Side-chain substitutions in a minibinder against DinB

The surface covered by the binder lay mainly on two helices of the damage-inducible protein DinB from Rhodobacterales, together with their adjoining loops. It presented a mixture of nonpolar side chains, charged groups and exposed backbone. All structures and effects on binding described here were computed, and none was measured.

Target sequence: MSVAYFRSLARNNAWANATLFETVCAMPKGVYHREFPSFFGTLARTLNHIYEVDLYYIDALLGGGKGRAIFRREDIDEPLALAGAQRETDAALIAACDGLADADLPRSVTVERPDGPSQERTDHLLLHLFQHQIHHRGQVHALLSQAGVTPPQLDEFFLVWDRAETAKPYWKDGTE

Starting binder, 79 residues: SFNEEEKKEFREKLDKALDMLDPEFAFLKKLALKQADQDLEDDDFSEEDKKKFLESLREAAKGSKQEDIVEEIIEIVNQ

Here is the predicted structure of the unmutated complex.
């Protein structure tokens, strides 16, 4: 597996979150905290869950030492504030992926778990993180529909024929 | 609560002040104006709502190299 795929996945992730927050920040007042039948109940809790799990795994990837203390944070209750926080974390993930060599992919990362530390391959941790993002963005998409807010298309990134105009800057050099 | 003229004044001040952001933070201006437009649709938009909006803008810039510029933007908007 080449680091090139992780670099493009990190950019796709940043684009998808930026696209999603354009809709979230433009929503009618109060929708962010409205309760719906869903796993997390609100857009706010679902989006904060995405963000805090990003913090947790990026911290582990970079050896930051915060570990499970990240889960004691307070949720960010304003969409604009969370959009800024998420954007910064997405940029950090891009930088982390850009700094990888192929030899780094099988290397062990220590992840603090409730029952003690575990070891995960760098590539498996990254794949899990991107999978986690996509999974929960799907929940946000469904919540937007329940709220009567048209969800944005979040799959218009990799294929040339339907690539969104907003995705094009993330493909700056056009590399494979 | 803000009347329509006060809302327009706030919106115009905010728009102009946000031009102080570096071009790489154009996303922050875009999102801030979208959020402000939604907040200003509330007939009961108040000074407390303005303060809450500006605090969320401060929080969005927290830890970034634009943090100091956002504080200047907030001061301008509060004049």
């Amino acid at each position: 597996m080449s680091v090139a795929y992780f670099r493009s996945l990190a950019r796709n992730n940043a684009w998808a979150n930026a696209t999603l927050f354009e809709t979230v920040c433009a929503m009618p007042k109060g929708v962010y905290h409205r309760e719906f039948p869903s796993f997390f109940g609100t857009l706010a809790r679902t989006l904060n869950h995405i963000y805090e799990v990003d913090l947790y795994y990026i911290d582990a990837l970079l050896g930051g030492g915060k570990g499970r203390a990240i889960f004691r944070r307070e949720d960010i209750d304003e969409p604009l504030a969370l959009a800024g926080a998420q954007r910064e974390t997405d940029a950090a993930l891009i930088a982390a992926c850009d700094g990888l060599a192929d030899a780094d992919l099988p290397r062990s990362v220590t992840v603090e778990r409730p029952d003690g530390p575990s070891q995960e391959r760098t590539d498996h941790l990254l794949l899990h993180l991107f999978q986690h993002q996509i999974h929960h963005r799907g929940q946000v998409h469904a919540l937007l529909s329940q709220a009567g807010v048209t969800p944005p298309q979040l799959d218009e990134f990799f294929l040339v024929w339907d690539r969104a105009e907003t995705a094009k800057p993330y493909w700056k050099d056009g590399t494979e | 609560s803000f009347n329509e003229e006060e809302k327009k004044e706030f919106r115009e001040k905010l728009d102009k002040a946000l031009d102080m952001l570096d071009p790489e933070f154009a996303f922050l201006k875009k999102l801030a104006l979208k959020q402000a437009d939604q907040d200003l649709e509330d007939d009961d938009f108040s000074e407390e709502d303005k303060k809450k909006f500006l605090e969320s803008l401060r929080e969005a810039a927290k830890g970034s190299k634009q943090e100091d510029i956002v504080e200047e933007i907030i001061e301008i908007v509060n004049q």

In the starting complex, the binder's second helix ran past target residues E22, C25, A26 and M27 and also reached L80 and R87. Its third helix met target E78 and L80, while binder D42 and D49 paired with target K29. Each mutant was made from, and compared with, the best design so far, called the parent sequence.

Applied to this binder, D42->S was predicted to be roughly neutral for binding. The aspartate, in a binder loop, had formed a salt bridge with target K29, whereas serine made no lasting contact. The bridge therefore seemed dispensable in this setting, but the substitution offered no clear gain and was not kept.

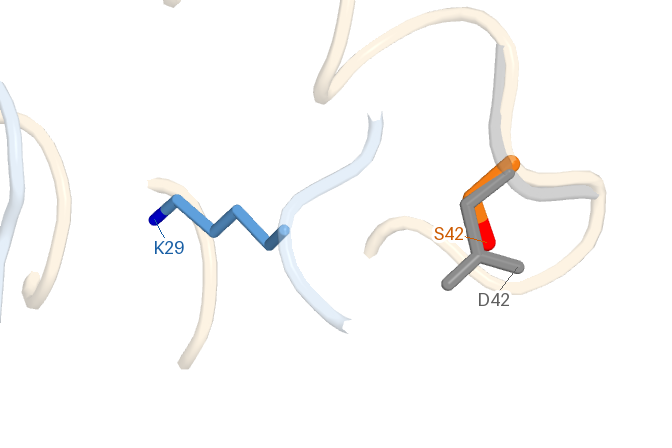
Binder D42->S beside target K29, with the old side chain in gray, the new one in orange and target residues in blue. Only one of the repeated predictions is pictured each time, with dashes for its possible hydrogen bonds; the description keeps to bonds found in a majority of the models.

Introduced at the same position, D42->K loosened the predicted binding. Lysine also gave up the bridge to target K29 and found no other partner. Because serine had lost that bridge at no evident cost, the penalty may have come from placing a positive charge near the target's lysine. D42 was retained.

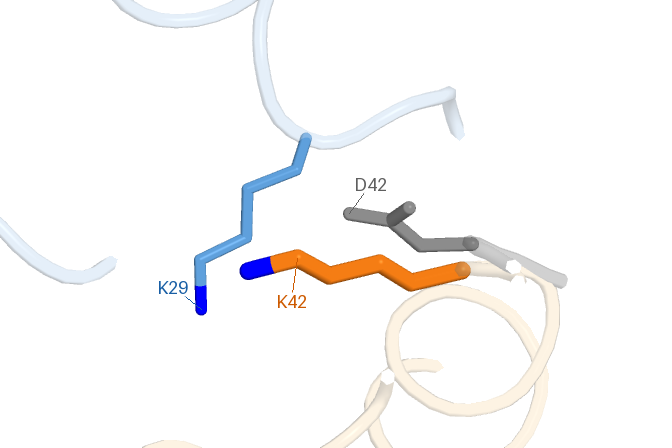
Binder D42->K beside target K29.

For N3->S, the computed verdict on binding was favorable. This residue lay in a loop near the binder's amino terminus, and neither side chain held a contact with the target, so the interface offered no explanation. The mutant became the parent sequence.

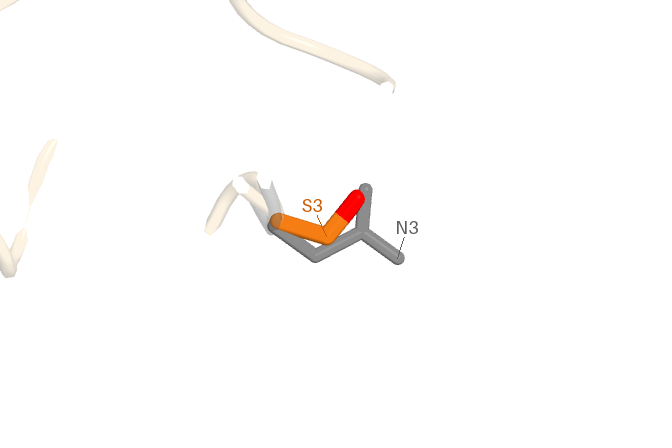
Binder N3->S, with no target residue near enough to be drawn.

According to the model, F27->A likely diminished binding. The phenylalanine, in the binder's second helix, had rested against target R87, whose flat guanidinium group and aliphatic stem can both accommodate a ring. Alanine did not engage the target. Elsewhere, binder F25 settled against R87, binder S56 against target L80 and binder S64 against target E88, but these additions apparently did not make up for the missing nonpolar bulk. The substitution was dropped.

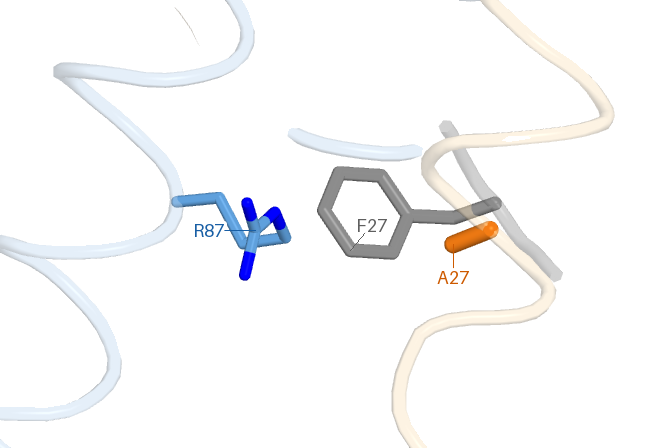
Binder F27->A next to target R87.

S56->K probably impaired binding severely, the prediction indicated. In the parent sequence, this serine of the third helix sat against target E78. With lysine, the binder could not be placed reliably on the target. Although a lysine might have paired with the glutamate, its length may have been hard to fit where the helix approached the target. Serine stayed.

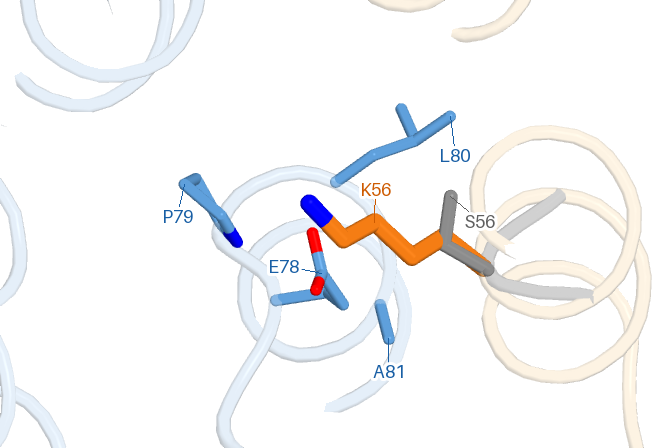
Binder S56->K, laid onto the parent's pose, with target E78, P79, L80 and A81.

After S56->D, the predicted affinity was also far lower. The serine's contact with target E78 again gave way to an uncertain binding arrangement. Repulsion between carboxylates could have contributed, but the failure of both charges suggested that the site suited a small, uncharged residue. The parent sequence was unchanged.

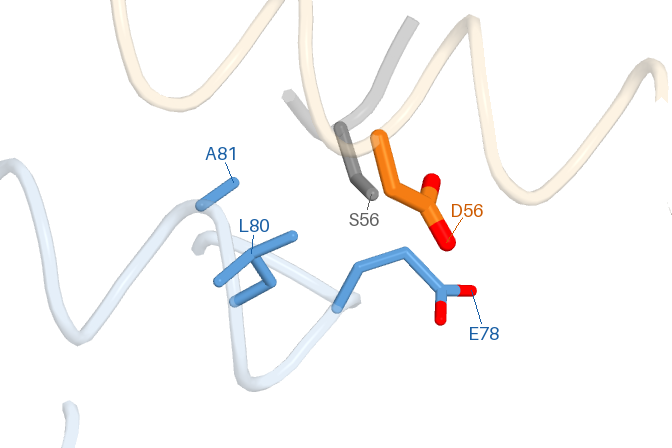
Binder S56->D with target E78, L80 and A81.

In the binder's second helix, Q35->N was predicted to be highly detrimental to binding. The main chain at this position had been hydrogen-bonded to that of target C25. Asparagine preserved this bond, added another to the C25 backbone and lay against that residue. The contacts thus did not explain why shortening the amide side chain cost so much, and the mutant was set aside.

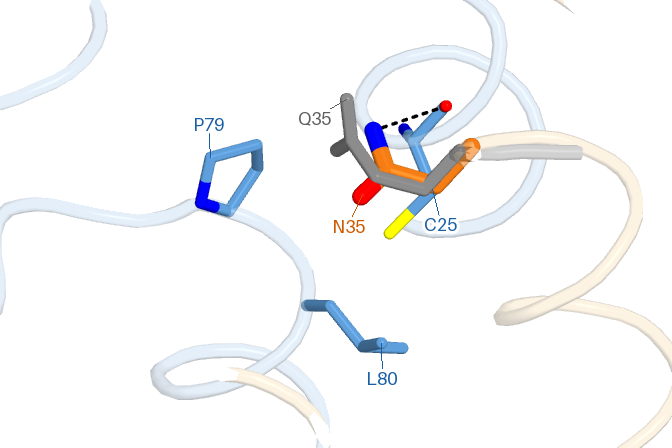
Binder Q35->N with target C25, P79 and L80.

Built into the parent sequence, D39->N tightened the modelled binding. The aspartate, also in the second helix, had made no persistent contact, and asparagine only grazed target K29. So marginal a touch was a weak explanation, and removing a negative charge near the binder's other acidic residues may have mattered more. The substitution was carried forward with N3->S.

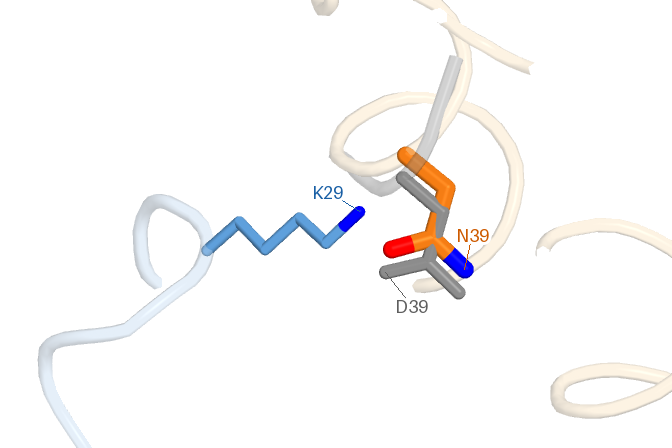
Binder D39->N near target K29.

For Q38->L, the predicted effect on binding was strongly unfavorable. This glutamine of the second helix had donated a hydrogen bond to the backbone of target A26 and lain against A26 and M27. Leucine, which has no side-chain donor, kept only the packing with A26. Binder K34 lost its own contact with A26, and binder Q35 exchanged its main-chain bond to target C25 and its bond to the L80 backbone for side-chain contacts with C25. The amide may have helped to hold this stretch in register, and it was retained.

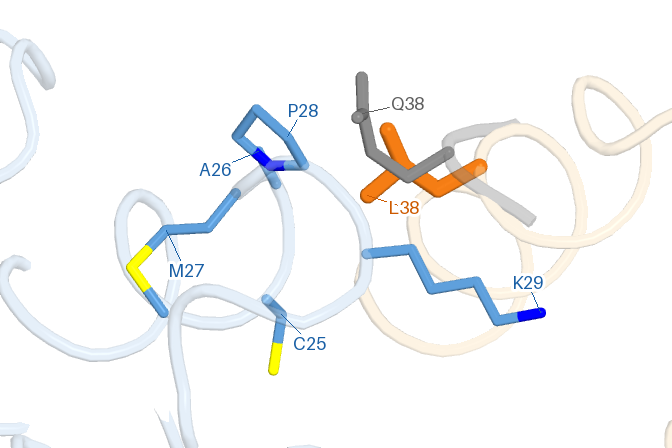
Binder Q38->L with target C25, A26, M27, P28 and K29.

By the model's account, E24->D likely had little effect on binding. Neither acid at this binder loop position engaged the target steadily, which was consistent with tolerance of a shorter side chain of the same charge. The parent sequence kept E24.

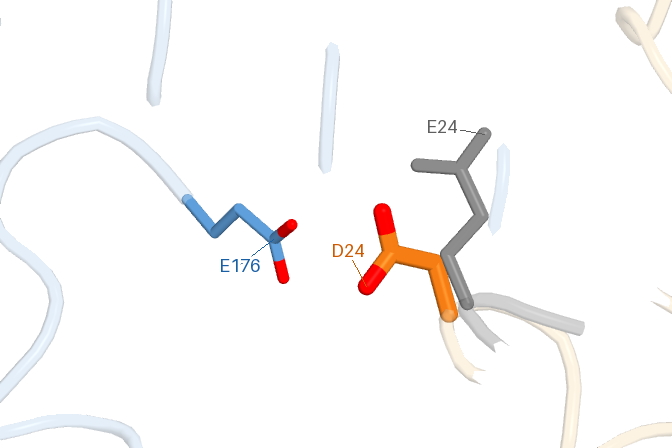
Binder E24->D with target E176.

L31->S probably impaired binding, as modelled. The leucine, in the second helix, had covered target E22 and C25, while serine reached only C25. Binder Q38 also lost its hydrogen bond to target A26, although binder E24 gained a backbone hydrogen bond to target R87 and binder S64 met target E88. A small hydroxyl side chain presumably buried this patch less well, and leucine remained.

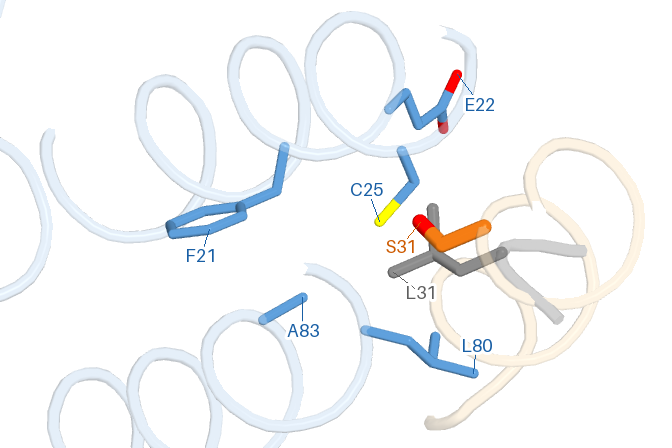
Binder L31->S among target F21, E22, C25, L80 and A83.

After D42->N, the computed affinity was much lower. The amide lost the loop's salt bridge with target K29 and formed no replacement. That alone could not explain the result, since serine had been tolerated here. The parent sequence now carried D39->N, however, so the charge at binder position 42 may have become more important once its neighbor was neutral. That possibility went untested, and D42 stayed.

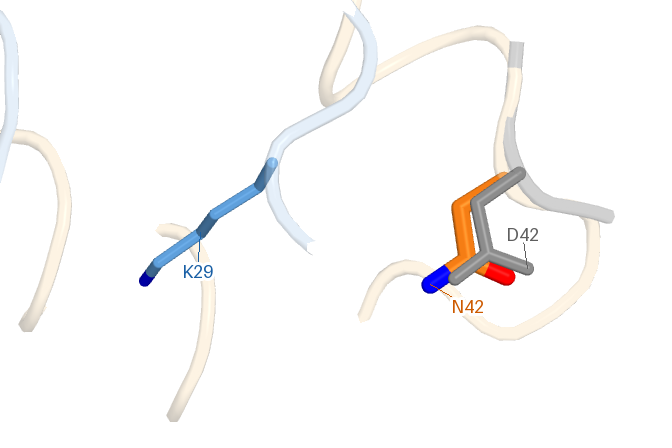
Binder D42->N beside target K29.

Applied to the second helix, F27->L was predicted to be beneficial for binding. Where phenylalanine had leaned on target R87, leucine lay against target A18. R87 was taken up by the side chain of binder F25 and the backbone of binder E24, and binder L31 extended its contact to target F21. In exchange, binder K34 left target A26, and the hydrogen bonds from binder Q35 to target C25 and from binder Q38 to target A26 disappeared. Since F25 had also reached R87 in the alanine mutant, the advantage more plausibly came from leucine's nonpolar fit near A18. The substitution joined the parent sequence.

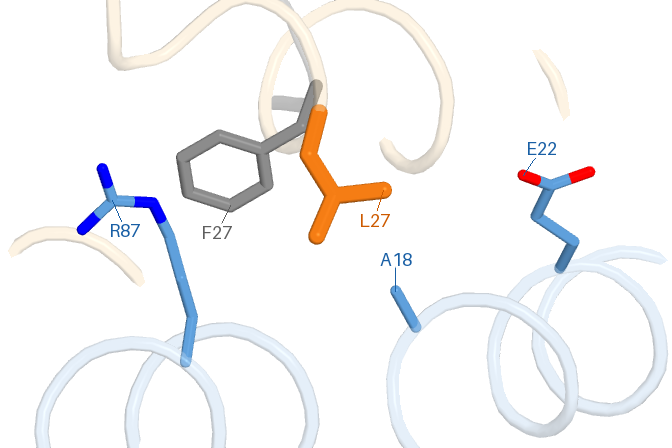
Binder F27->L with target A18, E22 and R87.

Engineered into this parent sequence, K52->P greatly loosened the predicted binding. The lysine, in the third helix, had by now formed a salt bridge with target E78, whereas the proline mutant had no well-defined position on the target. Proline removes both the charge and a backbone hydrogen-bond donor, so damage to the helix may have compounded the lost bridge. K52 was kept.

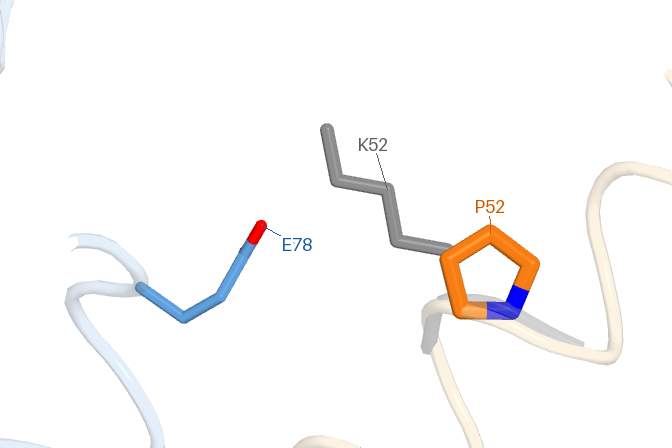
Binder K52->P beside target E78.

Q35->I probably impaired binding by a wide margin in the model. At this stage, the binder's glutamine lay against target L80 and was hydrogen-bonded to its backbone. With isoleucine, no dependable complex emerged, and the mutant was discarded. Taken with the asparagine result, this suggested that the position needed both the reach of glutamine and its polar tip.

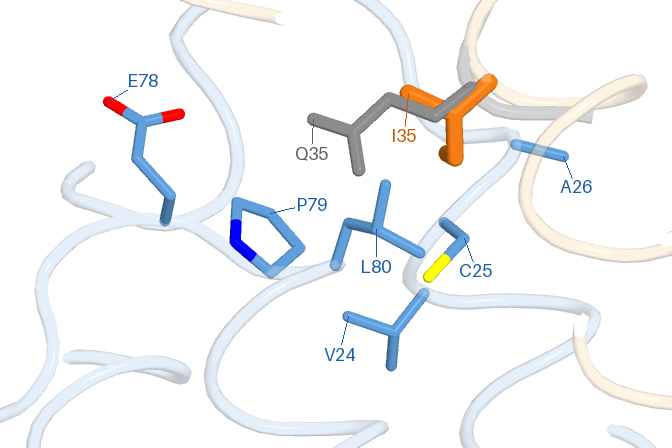
Binder Q35->I, laid onto the parent's pose, with target V24, C25, A26, E78, P79 and L80.

The best design overall combined N3->S, D39->N and F27->L. It was predicted to bind far better than the starting binder, and its interface was modelled with confidence.

Final sequence: SFSEEEKKEFREKLDKALDMLDPEFALLKKLALKQADQNLEDDDFSEEDKKKFLESLREAAKGSKQEDIVEEIIEIVNQ

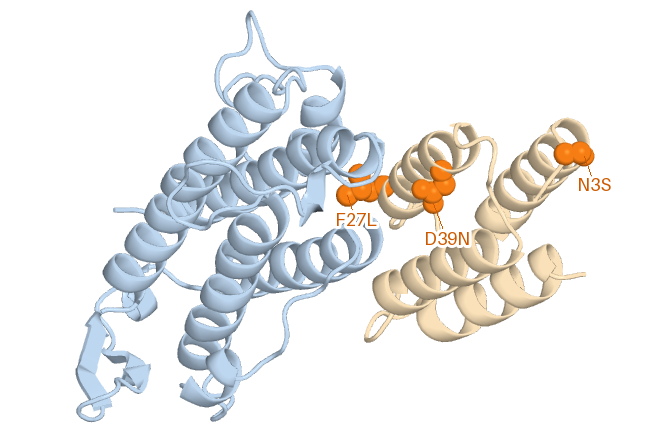
The final complex, with the target in pale blue, the binder in pale orange and the substituted side chains S3, L27 and N39 as orange spheres.

The predictions favored a binder with a nonpolar center and a polar rim. Target L80 was surrounded by binder A32, Q35, F53, S56, L57 and A60. Binder L27 and L31 covered target A18, F21, E22 and C25, leaving target R87 to binder E24 and F25. At the rim, binder K30, D42 and K52 formed salt bridges with target E22, K29 and E78, respectively. Several of these binder residues were never varied, so their roles rested on the modelled structure alone.

Among the binder positions tested, the predictions favored leucine at 27 and 31, the long amide of glutamine at 35 and 38, and a small neutral serine at 56. Serine at 3 and asparagine at 39 also helped, for less evident reasons. The changes to avoid were truncating either leucine, shortening Q35, making either glutamine aliphatic, placing a charge of either sign at 56 and putting proline at 52. At 42, lysine and asparagine were disfavored, and aspartate remained the safest predicted choice.